Mutating a nanobody against a bacterial peroxiredoxin

The target is a bacterial thioredoxin-dependent peroxiredoxin: MTLVGQPLPTFALQDDQGRTVTSGDLKGRWTVLYAYPKDSTPGCTTEACDFRDAWSRLETLGATVYGISRDSLKSHQNFIAKQNLPFRLLSDPEATLLKALGAYGPKLLYGKQVEGVIRSTYLIDPQGLIRHTWPKVSVKGHVQEVIEWLLKNK

The starting nanobody, numbered sequentially along its chain, is: QVQLVESGGALVQPGGSLRLSCAASGFTESSPGSSWYRQAPGKEREWVAAIFYVGGNTSYEDSVKGRFTISRDDARNTVYLQMNSLKPEDTAVYYCARSRSPYTYAYYYWGQGTQVTVSS

Structure prediction before any mutation:
């Protein structure tokens, strides 16, 4: 079963400013929703900074960015400030949306199997439908792949 | 019209203290917070501190943590940077910044800056 062609799961989550963001609020523009394990860690910082550095290109393509993790609003605010991120971060502390997307589950961390957030990316069209996914992301080159998909397919 | 005006920059000796102020006027929309940046001669502008109005969270660049404190006075629409234990490497023009939009941090209003010089 594939998520492509299906509506983004219904959600209501707080962003880093304490505002409730709903699935309906994403309509009207393309959204890059990227799931990442944890604020202020090396891979997650690189990924966030790559999206930051591509921000003007994504805006030109009619797309905005949300990051999502289980971190608190306070942690998100610190991450945004330290890395000068231009986009909002969603807090999903119970992993509700993350699980509905398949972005939470078993993974290896230092050779041990743990449960946690799986680095992934979802492209959502202006009608709220998922048009493409990267269910397990390797950070290097990923943001360029997102831009290339939007250039080719939107 | 939107304006941010910094003040309080001065020449001080190492180990000294200064308090910078950033007075804001003309804002018609709420902002998620305010920040201080600095730019030393020949270097890129760097973030120093941020205050987030929701929850009152503050965040600091590692080299100033424990020495600098950002705070605000909503009644005066002013943000402060208390700078203690100043070092020569803190010498820079200090800018305050405030987001143009409650929805994105991509665009800022900037003040004109205030010079801080730490020298014996």
């Amino acid at each position: 079963m594939t998520l492509v062609g299906q509506p983004l799961p219904t959600f209501a989550l707080q962003d880093d400013q304490g505002r409730t963001v709903t699935s309906g609020d994403l309509k009207g523009r393309w959204t890059v929703l990227y799931a990442y394990p944890k604020d202020s860690t090396p891979g997650c910082t690189t990924e966030a900074c790559d999206f930051r550095d591509a921000w003007s290109r994504l805006e030109t393509l009619g797309a905005t960015v949300y990051g999502i993790s289980r971190d608190s609003l306070k942690s998100h605010q610190n991450f945004i400030a330290k890395q000068n991120l231009p986009f909002r971060l969603l807090s999903d502390p119970e992993a509700t949306l993350l699980k509905a997307l398949g972005a939470y589950g078993p993974k290896l961390l230092y050779g041990k199997q743990v449960e946690g957030v799986i680095r992934s990316t979802y492209l959502i069209d202006p009608q709220g439908l998922i048009r493409h996914t990267w269910p397990k992301v390797s950070v290097k080159g990923h943001v360029q792949e997102v831009i290339e998909w939007l250039l080719k397919n939107k | 019209q939107v304006q941010l005006v910094e003040s309080g920059g001065a020449l001080v000796q190492p180990g000294g203290s200064l308090r910078l102020s950033c007075a804001a006027s003309g804002f018609t929309e709420s902002s998620p917070g305010s920040s201080w940046y600095r730019q030393a001669p020949g270097k890129e502008r760097e973030w120093v501190a941020a205050i987030f109005y929701v929850g009152g969270n503050t965040s600091y660049e590692d080299s100033v943590k424990g020495r600098f404190t950002i705070s605000r006075d909503d009644a005066r629409n002013t943000v402060y940077l208390q700078m203690n234990s100043l070092k020569p490497e803190d010498t820079a023009v200090y800018y305050c910044a405030r987001s143009r939009s409650p929805y994105t941090y991509a665009y800022y209003y900037w003040g004109q800056g205030t010079q801080v010089t730490v020298s014996s």

All structures and binding changes here come from a prediction model's view of each variant's interface, not from measurement.

1. G55N, in CDR2, raises predicted affinity sharply. The binder's Gly55 has no lasting contact with the target, whereas Asn55 hydrogen bonds to Gln77 on a target helix. Nearby, the binder's Asn57 gives up its bond to the backbone of target Lys74. An amide can both donate and accept hydrogen bonds, which makes it a natural partner for glutamine, and the new pairing appears to outweigh the loss. This mutant becomes the current lead.

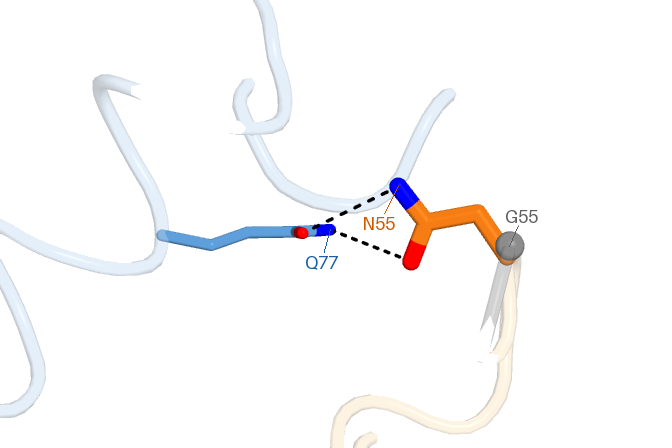
G55N beside target Gln77, with the old side chain in gray, the new one in orange and the target in blue. These views use one predicted model apiece and draw its polar contacts as dashes; the description keeps to bonds found in a majority of the models.

2. With N57Q, also in CDR2, predicted binding is greatly reduced. Asn57 rests against target Lys74 and hydrogen bonds to Gln77 and Asn78. Gln57 lies against Lys74 and Gln77 but makes neither bond. The functional group is the same, so the extra methylene probably carries the amide past the spot where it can meet both partners. Asn57 stays.

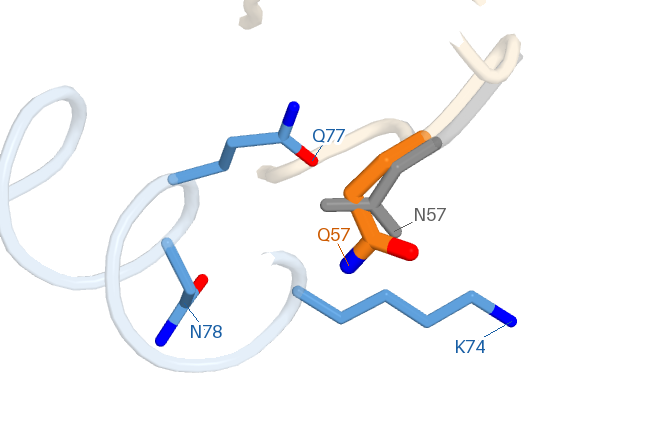
N57Q with target Lys74, Gln77 and Asn78.

3. The CDR3 double mutant T104Q plus A106K ranks lower than the current lead. Thr104 hydrogen bonds to the backbone of target Pro86, and Gln104 trades this for contact with target Trp55. Lys106 keeps alanine's contact with Trp55, adding a hydrogen bond to target Ser56 and a salt bridge to target Glu59. Meanwhile, the binder's Tyr107 loses its own bond to Glu59, and its Tyr103 gains a backbone bond to target Arg88. The new interactions may not repay the ones displaced, though neither mutation can be blamed alone. Both are dropped.

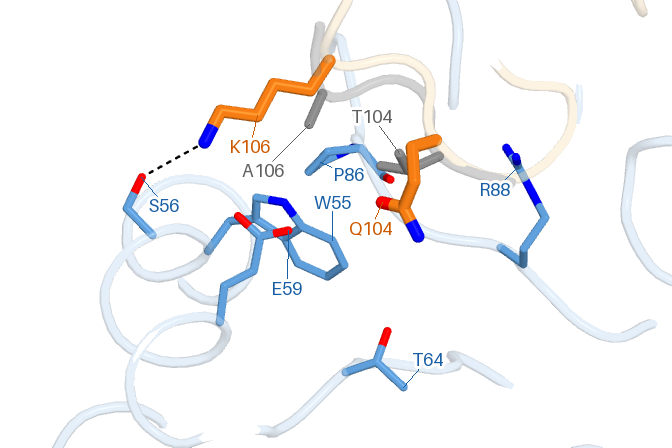
T104Q and A106K with target residues including Trp55, Ser56, Glu59 and Pro86.

4. A50L, in CDR2, makes predicted affinity fall steeply. Ala50 only grazes Ala81 on the target helix, and with leucine the model cannot place the nanobody reliably, so there are no new contacts to read. A plausible explanation is that the gap here is too narrow for a larger side chain. The current lead keeps alanine.

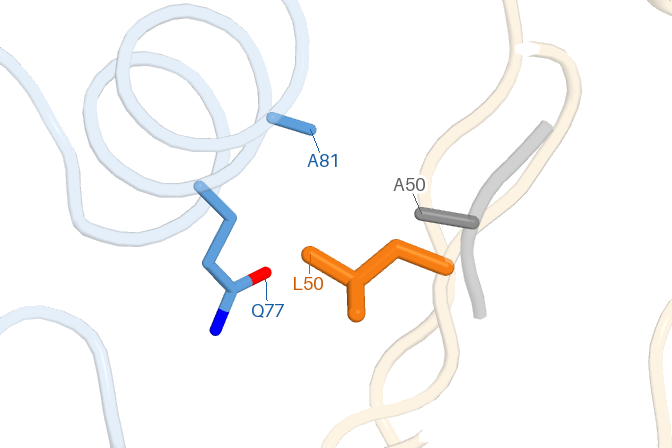
A50L with target Gln77 and Ala81.

5. Predicted binding is reduced by A106V, in CDR3. Alanine sits against target Trp55, and valine keeps that contact while also reaching target Pro86. More hydrophobic contact would ordinarily look helpful, so the contacts do not explain the result. A beta-branched side chain may be awkward for the loop here, and the mutation is not kept.

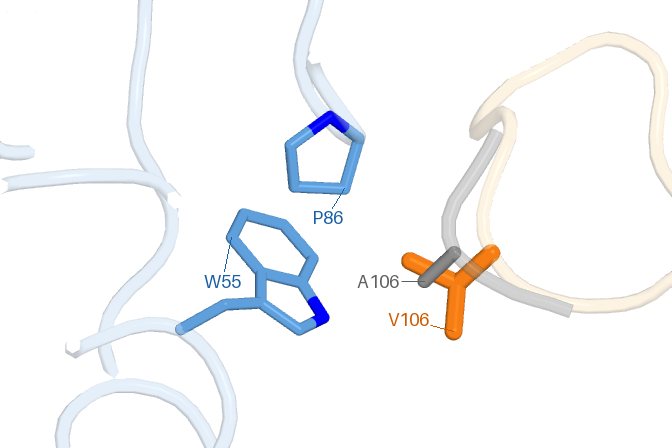
A106V with target Trp55 and Pro86.

6. The CDR1 mutant P32V ranks far lower. Pro32 leans on Gln17 in a target loop, while the valine mutant yields no dependable model of the complex. Valine is similar in size but lacks the ring that restrains the backbone, which suggests that proline helps shape CDR1 as well as touching the target. Pro32 is retained.

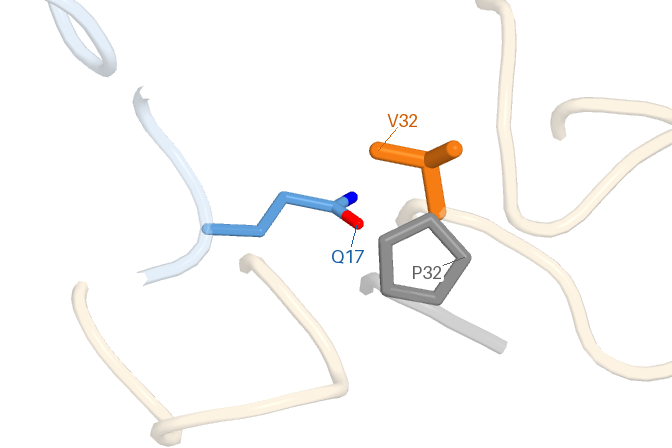
P32V with target Gln17.

7. E29F, also in CDR1, improves predicted binding. Neither Glu29 nor Phe29 is in consistent contact with the target, so no direct interaction accounts for the gain. Replacing a negative charge with an aromatic ring might alter how the loop settles, but that is conjecture. This mutant is now the current lead, carrying G55N and E29F.

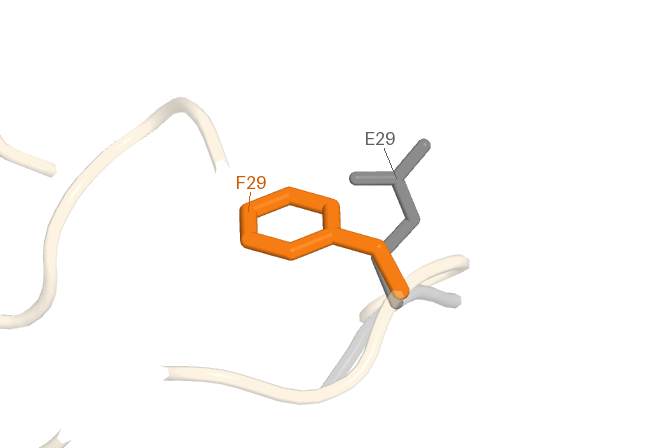
E29F, with no target residue near enough to be drawn.

8. When G33M in CDR1 is combined with F52W in CDR2, predicted affinity rises. Position 33 has no persistent target contact before or after. Phe52 lies against target Gln77 and Ala81, whereas Trp52 covers Gln77 and Ile80. CDR3 adjusts too: Tyr105 gains contact with target Phe87, and the Pro102 backbone bonds to target Gln17 in place of Arg19 and Arg88. A broader ring against hydrophobic Ile80 is an appealing explanation, but the two mutations are not separated here. Both join the current lead.

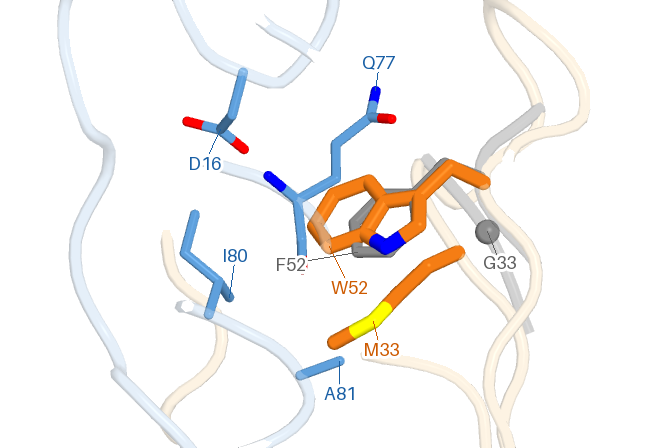
G33M and F52W with target Asp16, Gln77, Ile80 and Ala81.

9. Pairing N55T with N57W in CDR2 greatly reduces predicted binding. Thr55 preserves the hydrogen bond to target Gln77 and also nestles against it. Trp57 lies along target Leu73 and Lys74 but loses asparagine's bonds to Gln77 and Asn78, while the binder's Thr58 gains a backbone bond to Lys74. The same two bonds disappear with N57Q, making position 57 the likelier cause, although a cost from threonine cannot be excluded. Both asparagines stay.

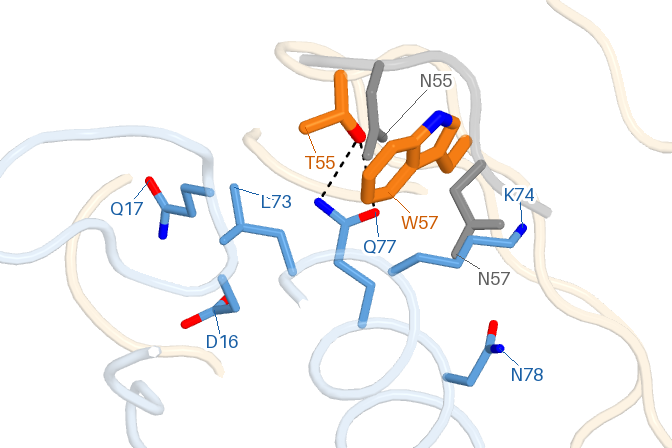
N55T and N57W with target residues including Leu73, Lys74, Gln77 and Asn78.

10. Y105W together with Y107F, both in CDR3, ranks far below the current lead. Tyr105 normally hydrogen bonds to target Asp16 and Gln17, fits against those residues and Ile80, Pro86, Phe87 and Arg88, and pairs its backbone with that of Pro86. Tyr107 hydrogen bonds to target Glu59. The double mutant has no trustworthy docked arrangement, so any explanation rests on chemistry: both hydroxyls are gone, and a bulkier ring must enter a closely surrounded site. Neither mutation is carried forward.

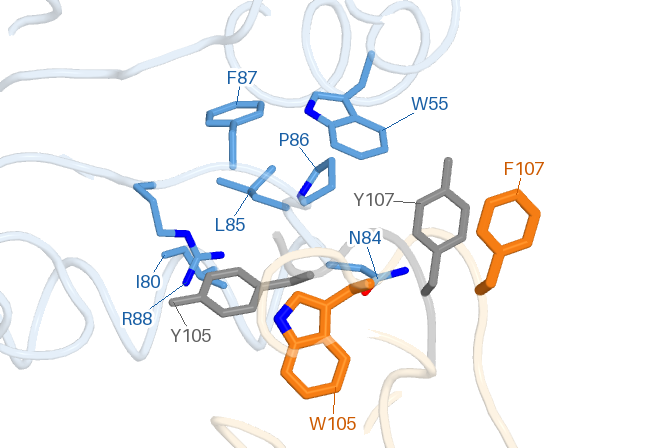
Y105W and Y107F with target residues including Trp55, Ile80, Pro86, Phe87 and Arg88.

11. With S59L in CDR2 and Y108R in CDR3, predicted affinity falls a long way. The binder's Ser59 touches target Asn78 and hydrogen bonds to it. Leu59 spreads over Asn78, Ala81 and Lys82, but its side chain cannot make that bond. Arg108 keeps tyrosine's hydrogen bond to target Asn84. Elsewhere in the binder, Tyr107 gains close contact with target Glu59, and Tyr105 no longer rests on target Gln17. Covering a polar asparagine with leucine may be costly, though the added charge at 108 could matter too. The pair is dropped.

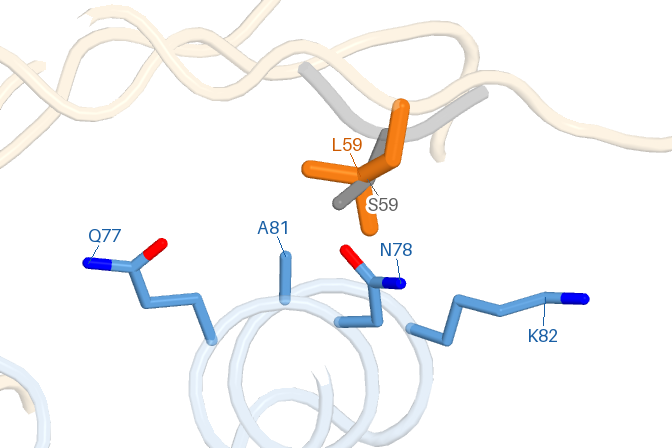
S59L with target Gln77, Asn78, Ala81 and Lys82.

12. W52M, in CDR2, lowers predicted affinity. Methionine still meets target Gln77 but loses tryptophan's contact with Ile80. The effects spread through the binder: Pro32 and Pro102 lose their interactions with target Gln17, and Thr104 loses its bond to target Pro86. In exchange, Met33 reaches target Ala81, and the backbones of Pro102 and Tyr103 bond to target Arg88. A broad, rigid ring seems to support this interface better than a flexible chain, so Trp52 remains.

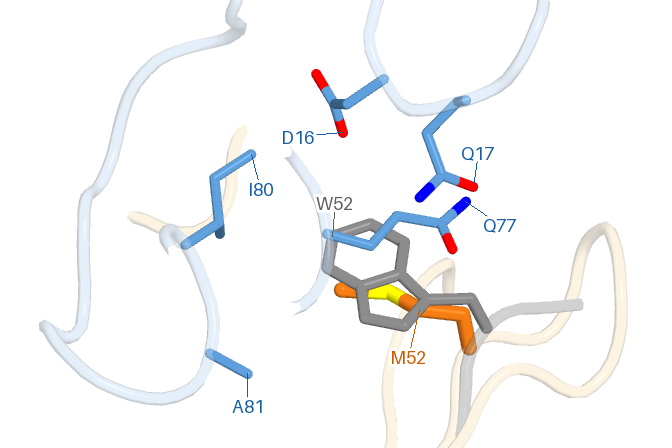
W52M with target Asp16, Gln17, Gln77, Ile80 and Ala81.

13. Y105W on its own leaves predicted binding much reduced. Trp105 still touches target Gln17, Ile80 and Arg88, but it loses the hydrogen bonds to Asp16 and Gln17, the backbone pairing with Pro86, and the close fit against Asp16, Pro86 and Phe87. The binder's Tyr107 also loses its bond to target Glu59, while Tyr108 settles against target Asn84. This site apparently needs tyrosine's particular shape and hydroxyl. Y105W could therefore account for the fall in mutant 10, leaving the effect of Y107F unknown. Tyr105 stays.

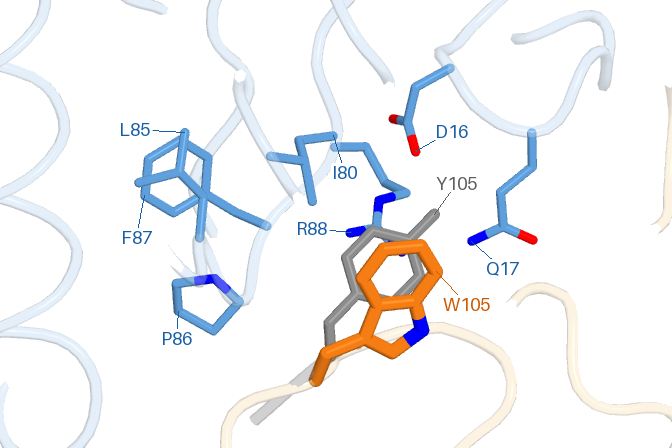
Y105W with target residues including Asp16, Gln17, Ile80, Pro86 and Arg88.

14. The CDR2 combination of A50F and N57T ranks much lower. In the current lead, Ala50 just brushes target Ala81, and Asn57 engages target Lys74, Gln77 and Asn78. The mutant's placement is too uncertain to compare contacts. Crowding at 50 and lost hydrogen bonds at 57 would each fit the earlier single mutants, but their shares cannot be assigned. Neither mutation is kept.

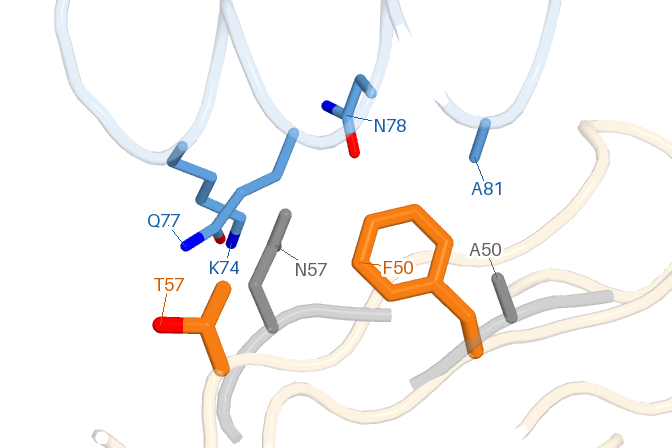
A50F and N57T with target Lys74, Gln77, Asn78 and Ala81.

15. With S99P, in CDR3, predicted affinity rises. Neither serine nor proline holds a stable contact with the target, so the contacts offer no explanation. Proline restricts backbone motion and may help keep CDR3 in a shape suited to the target. The mutation is added to the current lead.

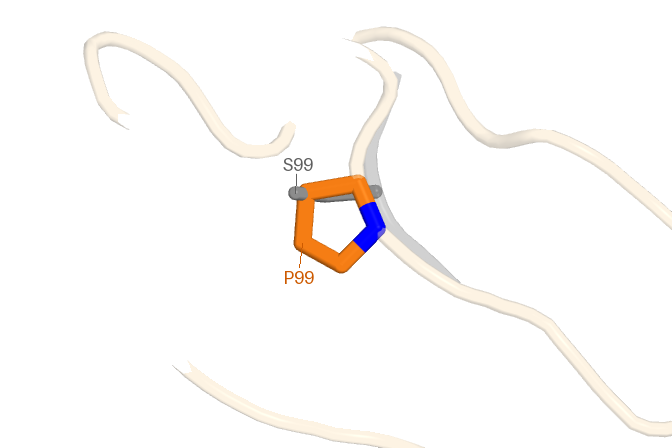
S99P, with no target residue close enough to appear.

16. Y103N, also in CDR3, leaves predicted binding essentially unchanged. Tyr103 makes only glancing contact with target Arg19 and Arg88, and Asn103 just skims Arg88. Tolerance of such a different side chain suggests that the ring contributes little here. The current lead keeps tyrosine.

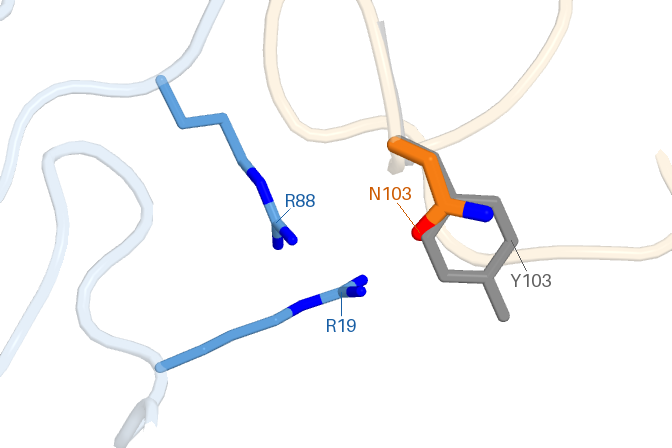
Y103N with target Arg19 and Arg88.

The best design overall is mutant 15, which carries E29F, G33M, F52W, G55N and S99P. It ranks far higher than the starting nanobody, and its interface is predicted with confidence.

Its sequence is: QVQLVESGGALVQPGGSLRLSCAASGFTFSSPMSSWYRQAPGKEREWVAAIWYVNGNTSYEDSVKGRFTISRDDARNTVYLQMNSLKPEDTAVYYCARPRSPYTYAYYYWGQGTQVTVSS

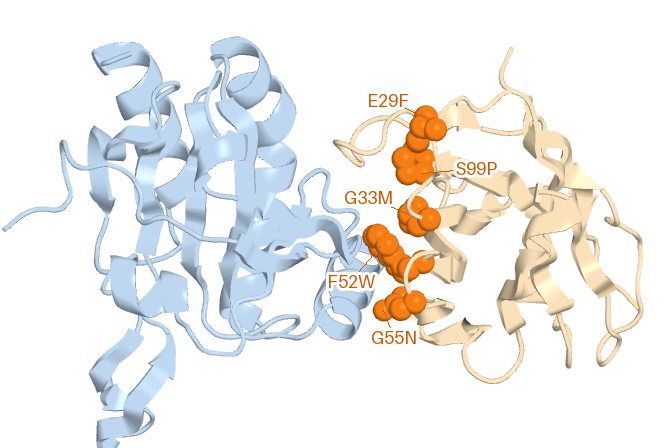
The whole final complex, with the target in pale blue, the binder in pale orange and the side chains that differ from the start as orange spheres.

Along the target helix from Lys74 to Lys82, the predictions favor short polar side chains beside broad aromatic ones. The binder's Asn55, Asn57 and Ser59 supply hydrogen bonds to target Gln77 and Asn78, while its Trp52 covers Gln77 and Ile80 and its framework Trp47 covers Ala81 and Lys82. Binder position 50 appears to need a small residue.

At the neighboring target loops, the predictions favor tyrosine at binder position 105, linking target Asp16 and Gln17 with the stretch from Pro86 to Arg88. Around it, the binder's Pro32 meets target Gln17, Thr104 bonds to the backbone of target Pro86, a compact Ala106 sits on target Trp55, and Tyr107 bonds to target Glu59. Binder Phe29 and Pro99 are favored without steady target contact, and position 103 accepts either tyrosine or asparagine.

The changes to avoid, on these predictions, are added bulk at binder positions 50, 105 and 106, replacement of Pro32 or Asn57, a flexible chain at 52, and possibly a hydrophobic residue at 59. Extra contact area is not expected to make up for losing the hydrogen bonds to the target's Gln77 and Asn78.